Biochemist: What are the two sequences?

Structural biologist: The target is a YtkA-like domain-containing protein from Rhodobacterales, possibly just one domain: MLSDGRIDVQVYATGNRDVRMDIQFMPDADAIESVDMRPDVNFAMVEMHMDGLTPPLELVEAGVWRVNLKLPMAGLWIVNVGFGEEFAEVQFDAP

The starting binder is an antibody Fv: VH: QVQLQESGAELVRPGASVKLSCKASGYLSTSLATNWVKQRPGQGLEWIGNILTDTGKANYNQKFKDKATLTVDKSSNTAYIQLSSPTSEDSAVYYCTRPHEESEYWGQGTTLTVSA VL: DIQLTQSPALMSASPGEKVTMTCSASSSVDGVYWYQQKPRSSPKPWIYLTSKLASGVPARFSGSGSGTSYSLTISSMEAEDAATYYCQQFQGSTATFGGGTKLELK

Folding the sequences together gives this model.
């Protein structure tokens, strides 16, 4: 159950370990001002150990953020996105 | 404290079904894979395969596709490896391993002995 | 599958000597992992992502490489470093270990 709205996360793995992720926070009507919050983002590899990655975030517009990065390894990954008390986890394959 | 506890040593006759287990305690996430590794006495390490706790999807080293079956019990956070038609070549130590955000965890190893 | 060849299979070093061992892949990989194993013990994570030291690993160890060629180096051999070292790669949701390099104290 989301306390302030919803997080929409879209991950595009375009090959050669390149990833784009778009994050949109869609607030409940009484939480519109929280669209100015910065999300917490962490990438982790599912199958082998490596340090979690906290990439630079690009603000596209209020409540809309973008990540571009090249992962250190191809394979199965999980990204965790926090936006206030809202949380999303997305598993994806990065060729 | 995260620990991987493997089942105890096994002595089996050829052809007897055998299933080894690896239980994660103190584990905080079920999203990460469990890997299995074989080591025969005096020999090197062989990766058998891995399995995702969430989905039960397994990936295998082609050498072991007809020998090993990986399964998981999500509710107990326990992974299993079943060996079909064991022979003396299956006598080995079997390790389970799991990634974690700060380190890689290894079980203590289960010794399987297949009698002659 | 990608094969890893470790060289040499067996080597000796005296205390204080620099040690270098190699891990060659049959095709390009994103990086390798190294494990240390002593007799009657489970393997220990030693180096991950080619060059990062696992917790508790002495600073005299280092890893390097890219593509198909990787190495583990000990800047100054100590007695406790005598062990077998394995490299591992993980590509395409499958892993392969090298055959190991046994390092003995001379």
């Amino acid at each position: 159950m989301l306390s302030d709205g919803r997080i929409d996360v879209q991950v595009y793995a375009t090959g050669n370990r390149d990833v784009r992720m778009d994050i949109q926070f869609m607030p409940d009507a009484d939480a519109i001002e929280s669209v100015d919050m910065r999300p917490d983002v962490n990438f982790a590899m599912v199958e082998m150990h490596m340090d979690g990655l906290t990439p630079p975030l690009e603000l596209v517009e209020a409540g809309v953020w973008r990540v571009n990065l090249k992962l250190p390894m191809a394979g199965l990954w999980i990204v965790n996105v926090g936006f206030g008390e809202e949380f999303a986890e997305v598993q994806f394959d990065a060729p | 404290q995260v620990q991987l506890q493997e089942s105890g040593a096994e002595l089996v006759r050829p052809g007897a079904s055998v299933k080894l287990s690896c239980k994660a305690s103190g584990y905080l996430s079920t999203s990460l894979a469990t890997n299995w590794v074989k080591q025969r006495p005096g020999q090197g390490l062989e990766w058998i395969g891995n399995i995702l706790t969430d989905t039960g999807k397994a990936n295998y080293n082609q050498k072991f596709k007809d020998k090993a079956t990986l399964t998981v019990d999500k509710s107990s956070n326990t992974a299993y490896i079943q060996l079909s038609s064991p022979t003396s070549e299956d006598s080995a130590v079997y390790y389970c391993t799991r990634p974690h955000e700060e380190s890689e965890y290894w079980g203590q190893g289960t010794t399987l002995t297949v009698s002659a | 599958d990608i094969q890893l060849t470790q060289s040499p299979a067996l080597m000796s070093a005296s205390p204080g000597e620099k040690v270098t061992m190699t891990c060659s892949a049959s095709s390009s990989v994103d990086g390798v992992y190294w494990y240390q194993q002593k007799p009657r013990s489970s393997p220990k994570p030693w180096i991950y992502l080619t060059s990062k030291l696992a917790s508790g690993v002495p600073a005299r160890f280092s890893g390097s490489g890219s593509g198909t060629s990787y190495s583990l180096t000990i800047s100054s051999m100590e007695a406790e470093d005598a062990a077998t070292y394995y490299c591992q790669q993980f590509q395409g949701s499958t892993a392969t270990f090298g055959g190991g390099t046994k390092l003995e104290l001379k």

Biochemist: Where do they meet?

Structural biologist: Mainly along the target's Val46 to Asp51 loop, with Arg17, Met73, Ala74 and the strand residues Leu76 and Glu89 around it. Binder residues are marked HC or LC for heavy or light chain, each numbered sequentially; unmarked residues are the target's. Every structure and binding verdict here is computed, not measured.

Biochemist: The first step is HC p.Glu101Pro, in CDR-H3, where glutamate only grazes His49, Met50 and Asp51. Is the variant predicted to bind more strongly than the start?

Structural biologist: No, equivalently. Proline just brushes His49, so there is probably little to lose. The start remains the current lead.

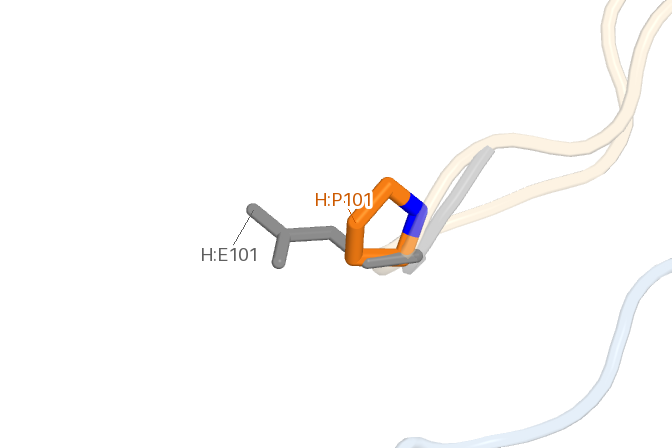
HC p.Glu101Pro, with old side chain gray and new orange; target residues, blue in these close-ups, are too distant to appear. Only one of the repeated predictions is pictured each time, with dashes for its possible hydrogen bonds; the text follows the consensus of the predictions, so the two can differ.

Biochemist: Next, HC p.Ala33Val with LC p.Asp30Gly. The alanine packs against Val46 and Glu47 and shares a backbone hydrogen bond with Val46. The aspartate salt-bridges Arg17, touches Met73 and hydrogen-bonds Ala74's backbone. A weaker or stronger partner?

Structural biologist: Much weaker, the prediction suggests, with no reliable pose. Valine might crowd the backbone pairing, and glycine cannot form the salt bridge; either could be responsible.

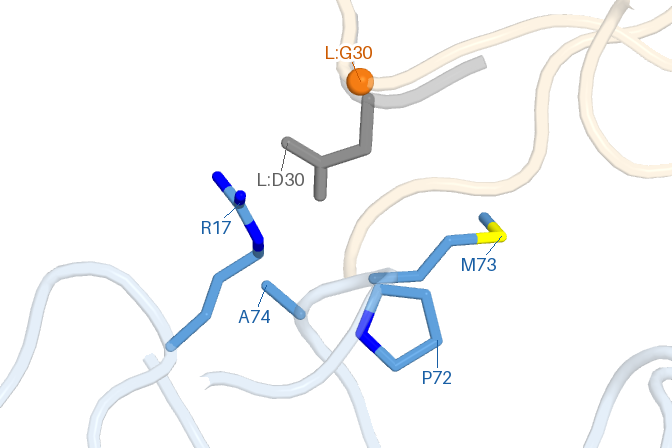
LC p.Asp30Gly, overlaid on the earlier pose, with target Arg17, Pro72, Met73 and Ala74.

Biochemist: Framework LC Tyr48 lies against His49, Met50 and Asp51, hydrogen-bonding the last. Does p.Tyr48His hurt or help predicted binding?

Structural biologist: Neither. Histidine keeps the His49 contact and Asp51 hydrogen bond, which may be what matters here.

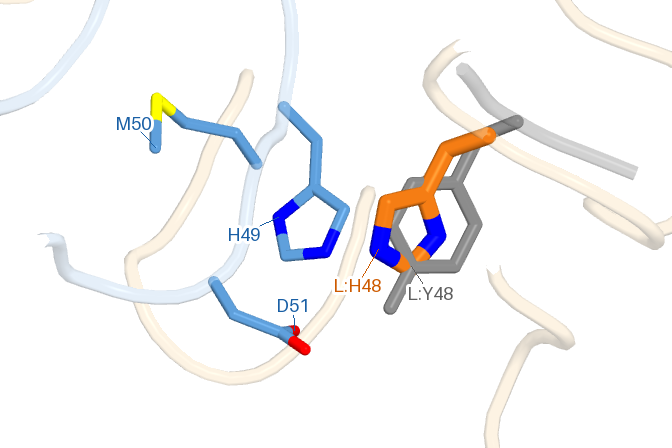
LC p.Tyr48His with target His49, Met50 and Asp51.

Biochemist: Now HC p.Ser31Lys, HC p.Leu52Ile and LC p.Ala95Arg. Serine hydrogen-bonds Glu89, leucine touches Leu76, and alanine has no steady partner. Would you anticipate weaker binding?

Structural biologist: No, better binding is expected, and this becomes the current lead. Lysine salt-bridges Glu89 and rests on Ile78, isoleucine meets Val46, and arginine reaches Met48. Added positive charge plausibly suits this acidic surface, though the three effects cannot be separated.

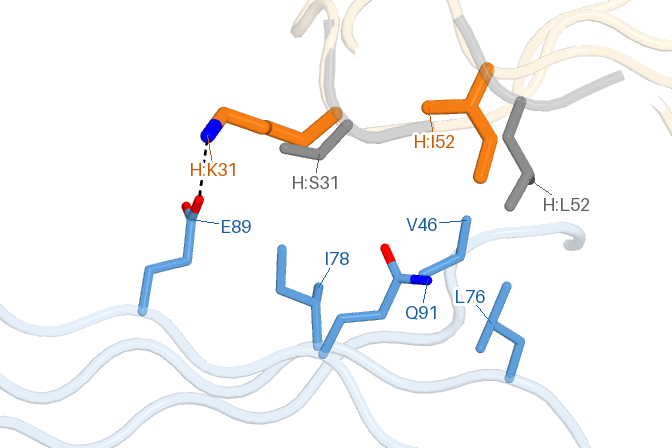
HC p.Ser31Lys and p.Leu52Ile with target Val46, Leu76, Ile78, Glu89 and Gln91.

Biochemist: LC Ser93, in CDR-L3, hydrogen-bonds Glu47. How would you describe the impact of p.Ser93His?

Structural biologist: Positive, by prediction, so it joins the lead. Histidine hydrogen-bonds both Glu47 and Asp93 and packs against Glu47 and Gly75. Its ring, with two nitrogens, seems suited to spanning the two carboxylates.

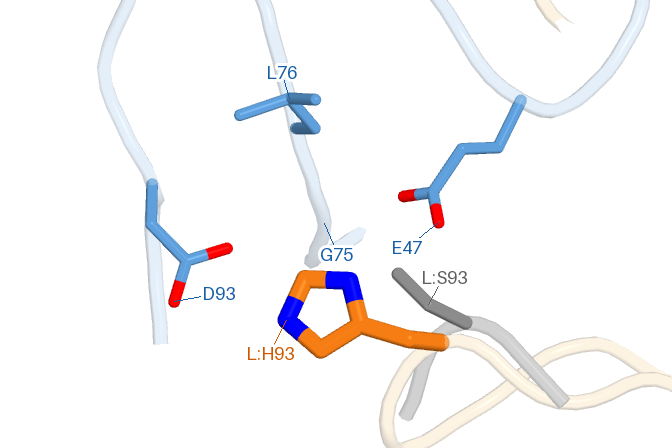
LC p.Ser93His with target Glu47, Gly75, Leu76 and Asp93.

Biochemist: HC Ser103 only skims His49. Is p.Ser103Thr affinity-enhancing, affinity-reducing or affinity-neutral?

Structural biologist: Affinity-neutral in the model. Threonine skims it too, its extra methyl apparently finding nothing to hold.

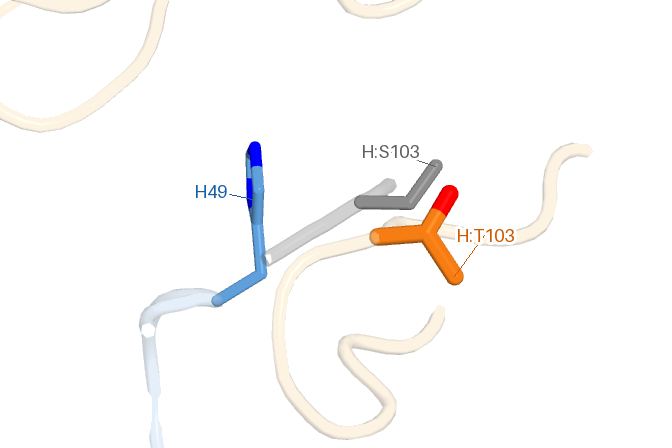
HC p.Ser103Thr with target His49.

Biochemist: HC Glu102 sits near the like-charged Asp51. Is the p.Glu102Leu variant predicted to bind more strongly than the current lead?

Structural biologist: No, about equally. Leucine removes the charge but hardly reaches His49, and backbone hydrogen bonding shifts from HC Glu101 with Met50 to HC His100 with His49. The repulsion may be minor.

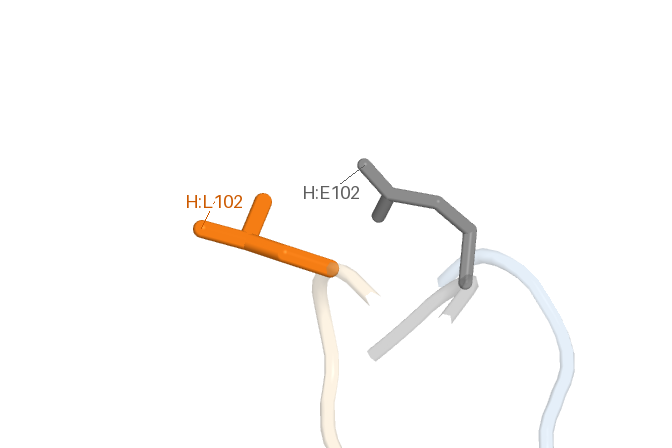
HC p.Glu102Leu, with the old binder overlaid on the new pose and no target residue near enough to draw.

Biochemist: Take HC p.Glu102His, at that same position, with LC p.Tyr33Leu. This CDR-L1 tyrosine covers Met48, His49 and Met73 and hydrogen-bonds His49's backbone. Weaker or stronger?

Structural biologist: Predicted weaker. Histidine gains a hydrogen bond to Asp51, while leucine retains only Met48. The lost tyrosine contacts might contribute, but neither substitution is isolated.

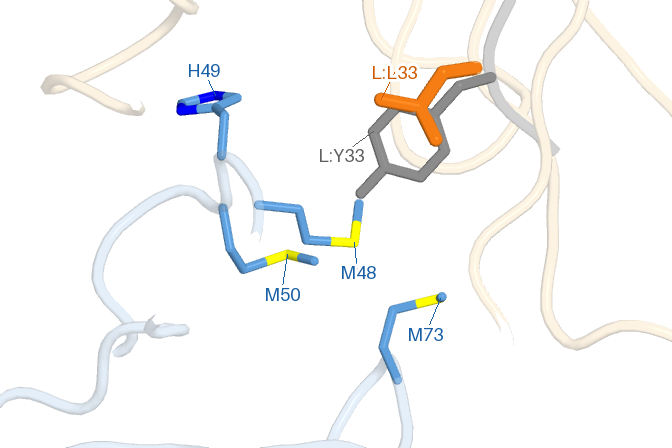
LC p.Tyr33Leu with target Met48, His49, Met50 and Met73.

Biochemist: HC Pro99 rests on Met48 and His49. Does p.Pro99Ile hurt or help?

Structural biologist: Neither, computationally. Isoleucine keeps both and adds Glu47, while neighbouring contacts come and go. Either nonpolar side chain seems to fit.

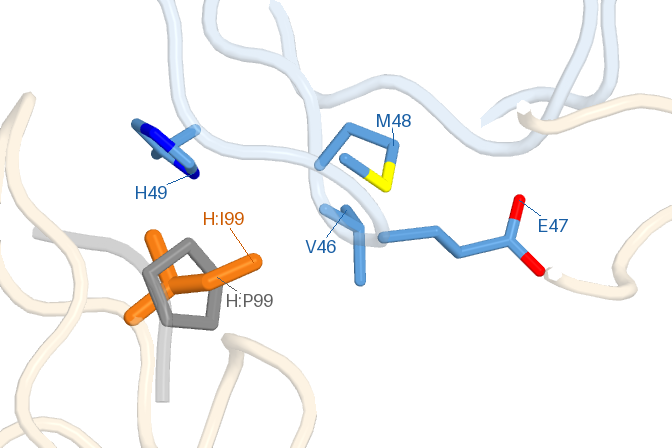
HC p.Pro99Ile with target Val46, Glu47, Met48 and His49.

Biochemist: Next, LC p.Asp30Met with LC p.Arg95Gln. Aspartate still engages Arg17, Met73 and Ala74; arginine touches Met48 and now hydrogen-bonds Glu47's backbone. Would you anticipate weaker binding?

Structural biologist: Yes, weaker binding is expected. Methionine lies against Arg17 and Met73, and glutamine against Met48, but the salt bridge and both hydrogen bonds vanish. Packing alone probably cannot replace them.

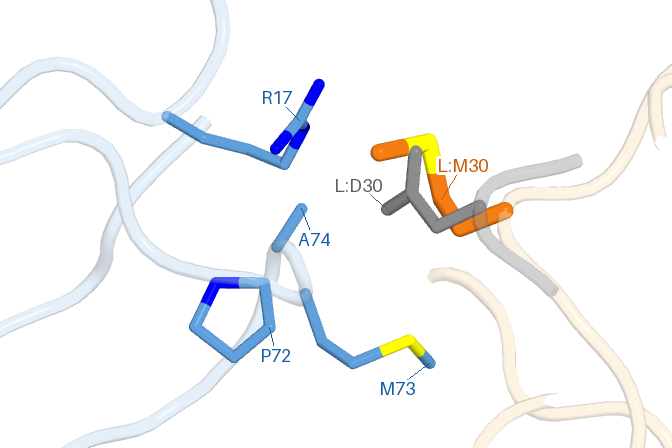
LC p.Asp30Met with target Arg17, Pro72, Met73 and Ala74.

Biochemist: Consider HC p.Glu104Pro, LC p.Tyr48Phe and LC p.Leu49Met. Glutamate touches His49, tyrosine touches His49 and bonds to Asp51, and leucine contacts Met50 and Met73. What is the impact?

Structural biologist: Strongly negative, as modelled. Proline and phenylalanine still meet His49, and methionine adds Pro72. Phenylalanine, unlike the earlier histidine, cannot hydrogen-bond Asp51, which may matter, though proline could also strain CDR-H3.

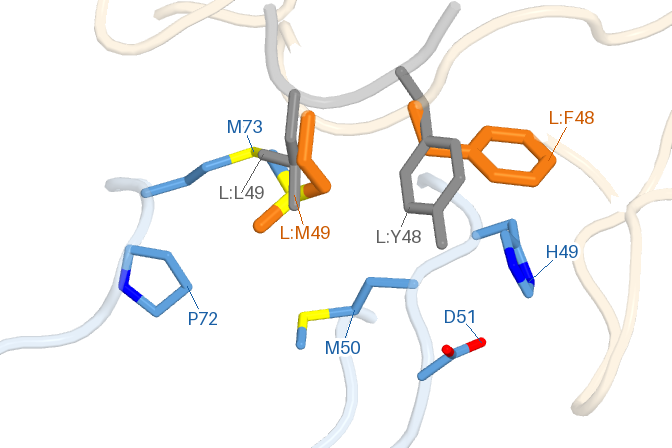
LC p.Leu49Met and p.Tyr48Phe with target His49, Met50, Asp51, Pro72 and Met73.

Biochemist: Categorise HC p.Asn35Phe, HC p.Asn59His and LC p.Phe90Asn together. HC Asn35 grazes Glu47, HC Asn59 hydrogen-bonds it, and LC Phe90 packs against Met45, Glu47, Met48 and Met73.

Structural biologist: Sharply affinity-reducing, by prediction. The new phenylalanine presses on Glu47, histidine loses the hydrogen bond, and asparagine keeps only Met48. Less cover for the methionines and a less polar setting for Glu47 could both cost.

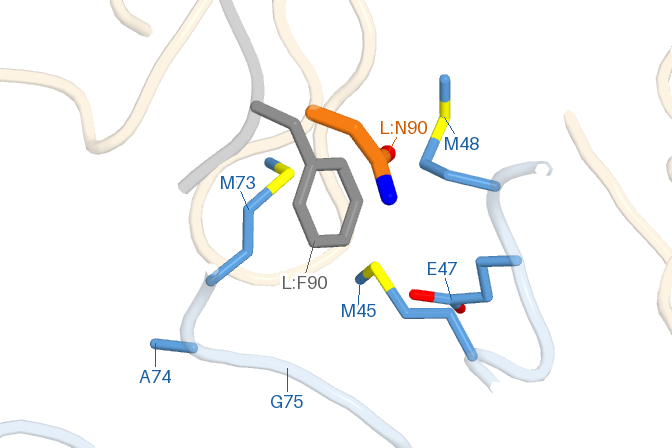
LC p.Phe90Asn with target Met45, Glu47, Met48, Met73, Ala74 and Gly75.

Biochemist: Then HC p.Leu32Met with LC p.Tyr33Pro. Leucine touches Val46; tyrosine has its Met48, His49 and Met73 contacts. A stronger predicted binder?

Structural biologist: No, equivalent, so the lead stays. Methionine keeps Val46 and proline keeps only Met48, as leucine did at LC 33. The contacts don't explain why this pair is tolerated, and losing tyrosine need not account for the earlier decline.

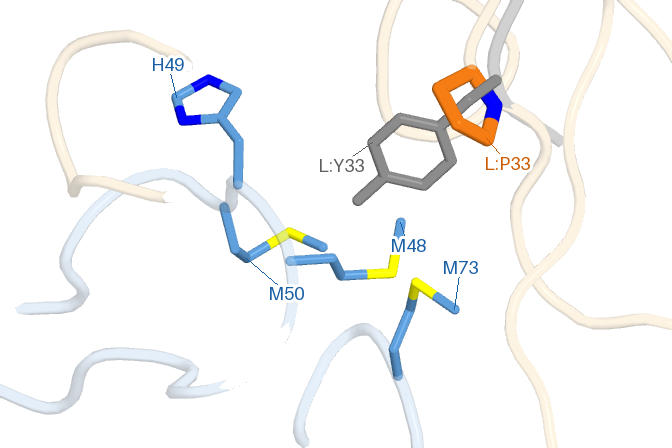
LC p.Tyr33Pro with target Met48, His49, Met50 and Met73.

Biochemist: LC His93 bridges Glu47 and Asp93 and touches Gly75. Does p.His93Lys make a weaker or stronger partner?

Structural biologist: Weaker, the model indicates. Lysine salt-bridges Asp93 but gives up Glu47 and Gly75. Like serine, it engages just one carboxylate, suggesting that the bridge and ring packing count for more than charge.

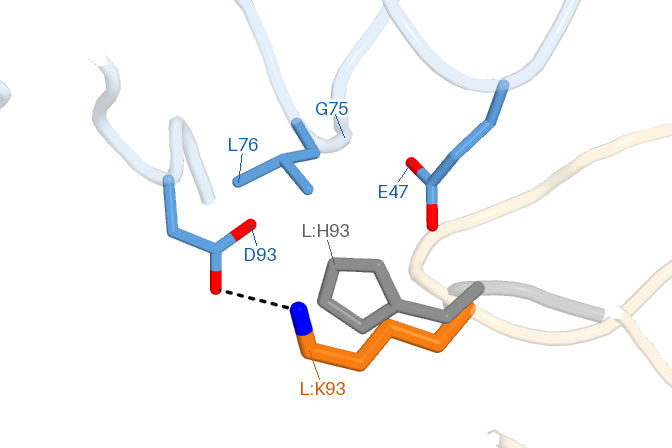
LC p.His93Lys with target Glu47, Gly75, Leu76 and Asp93.

Biochemist: Now HC p.Leu32Phe with HC p.Glu101Pro. Leucine touches Val46, and in this lead glutamate shares a backbone hydrogen bond with Met50. Hurt or help?

Structural biologist: They are predicted to help, and both enter the lead. Phenylalanine spreads over Ala44, Met45 and Val46. Proline loses the Met50 bond, while the backbones of HC His100 and HC Ser103 now bond to His49. Broader packing is a plausible cause, as proline alone was neutral, but that was in a different background.

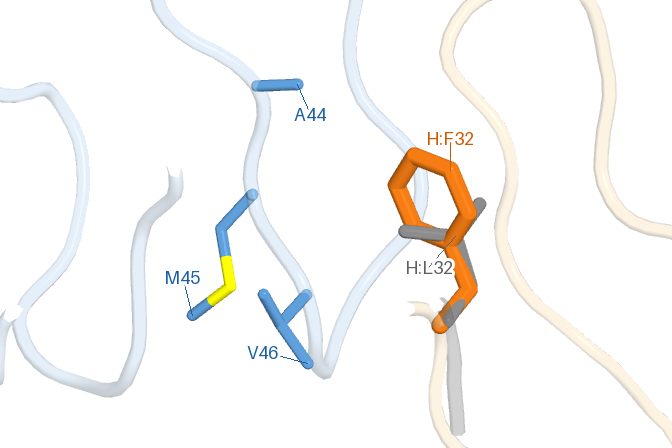
HC p.Leu32Phe with target Ala44, Met45 and Val46.

Biochemist: Next, HC p.Lys57Arg with HC p.His100Asp. Lysine has no steady contact; histidine bonds to His49 through its backbone. Would you anticipate weaker binding?

Structural biologist: No, comparable binding is expected, and the lead is unchanged. Aspartate preserves the backbone bond, while arginine touches Leu76 and salt-bridges Asp93. Why that brings no gain is unclear from the contacts.

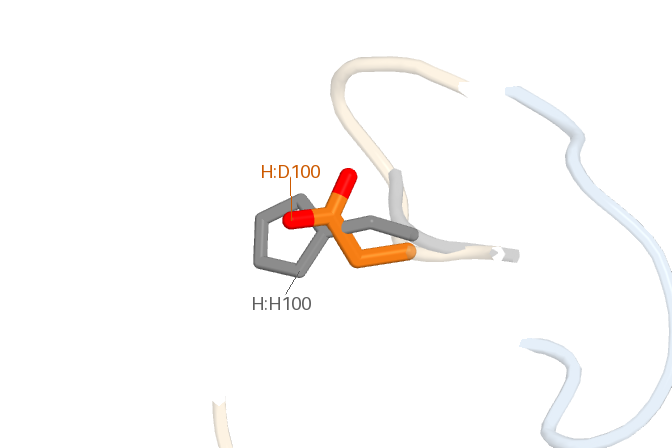
HC p.His100Asp, with no target residue near enough to draw.

Biochemist: What is the impact of HC p.Leu28Ile, HC p.Phe32Leu and LC p.Phe90His? HC Leu28 has no steady partner, HC Phe32 covers Ala44 to Val46, and LC Phe90 covers Met45, Glu47, Met48 and Met73.

Structural biologist: Negative, according to the prediction. Isoleucine stays out of contact, leucine retreats to Val46, and histidine hydrogen-bonds Glu47 but loses Met45 and Met73. Reduced hydrophobic packing at either phenylalanine position could explain it.

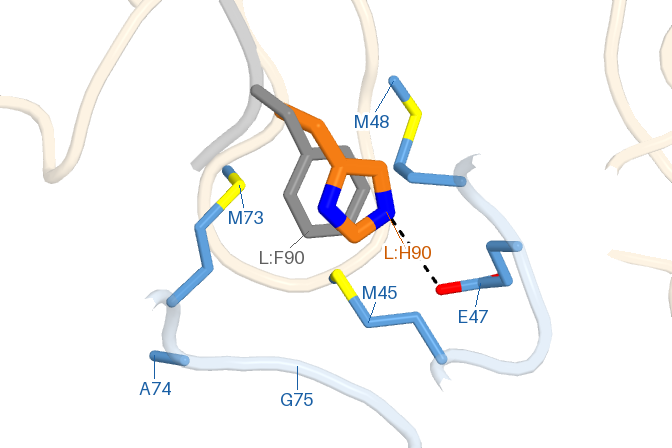
LC p.Phe90His with target Met45, Glu47, Met48, Met73, Ala74 and Gly75.

Biochemist: Which design is best overall?

Structural biologist: The one carrying HC p.Ser31Lys, p.Leu32Phe, p.Leu52Ile and p.Glu101Pro with LC p.Ser93His and p.Ala95Arg. It is predicted to bind far better than the start, with a confidently modelled interface: VH: QVQLQESGAELVRPGASVKLSCKASGYLSTKFATNWVKQRPGQGLEWIGNIITDTGKANYNQKFKDKATLTVDKSSNTAYIQLSSPTSEDSAVYYCTRPHPESEYWGQGTTLTVSA VL: DIQLTQSPALMSASPGEKVTMTCSASSSVDGVYWYQQKPRSSPKPWIYLTSKLASGVPARFSGSGSGTSYSLTISSMEAEDAATYYCQQFQGHTRTFGGGTKLELK

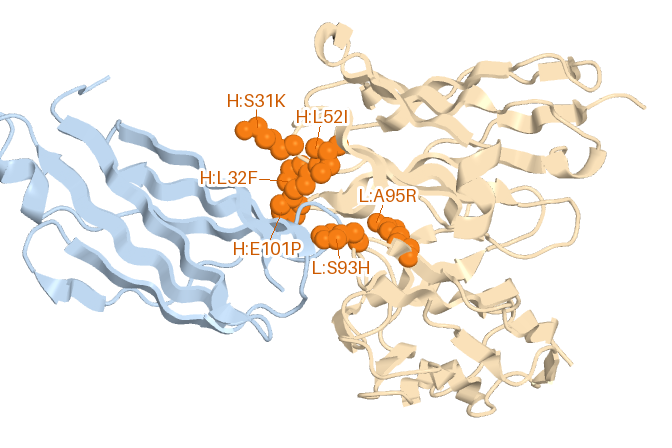
The final complex, target pale blue and binder pale orange, with side chains differing from the start as orange spheres.

Biochemist: So what does this target want?

Structural biologist: The predictions favor hydrophobic cover for its Ala44 to Val46 stretch and methionines, surrounded by well-placed polar partners. That means phenylalanine at HC 32 and LC 90, lysine at HC 31 for Glu89, aspartate at LC 30 for Arg17, arginine at LC 95 along Glu47 and Met48, and a hydrogen-bond donor at LC 48 for Asp51. Histidine at LC 93, bridging Glu47 and Asp93, has the clearest support; most other preferences rest on combined substitutions.

They argue against stripping those polar partners, replacing the phenylalanines with smaller side chains and, tentatively, enlarging HC Ala33 where its backbone pairs with Val46. Individual side-chain changes across HC 99 to 103 offer little, and an extra salt bridge does not by itself ensure better predicted binding.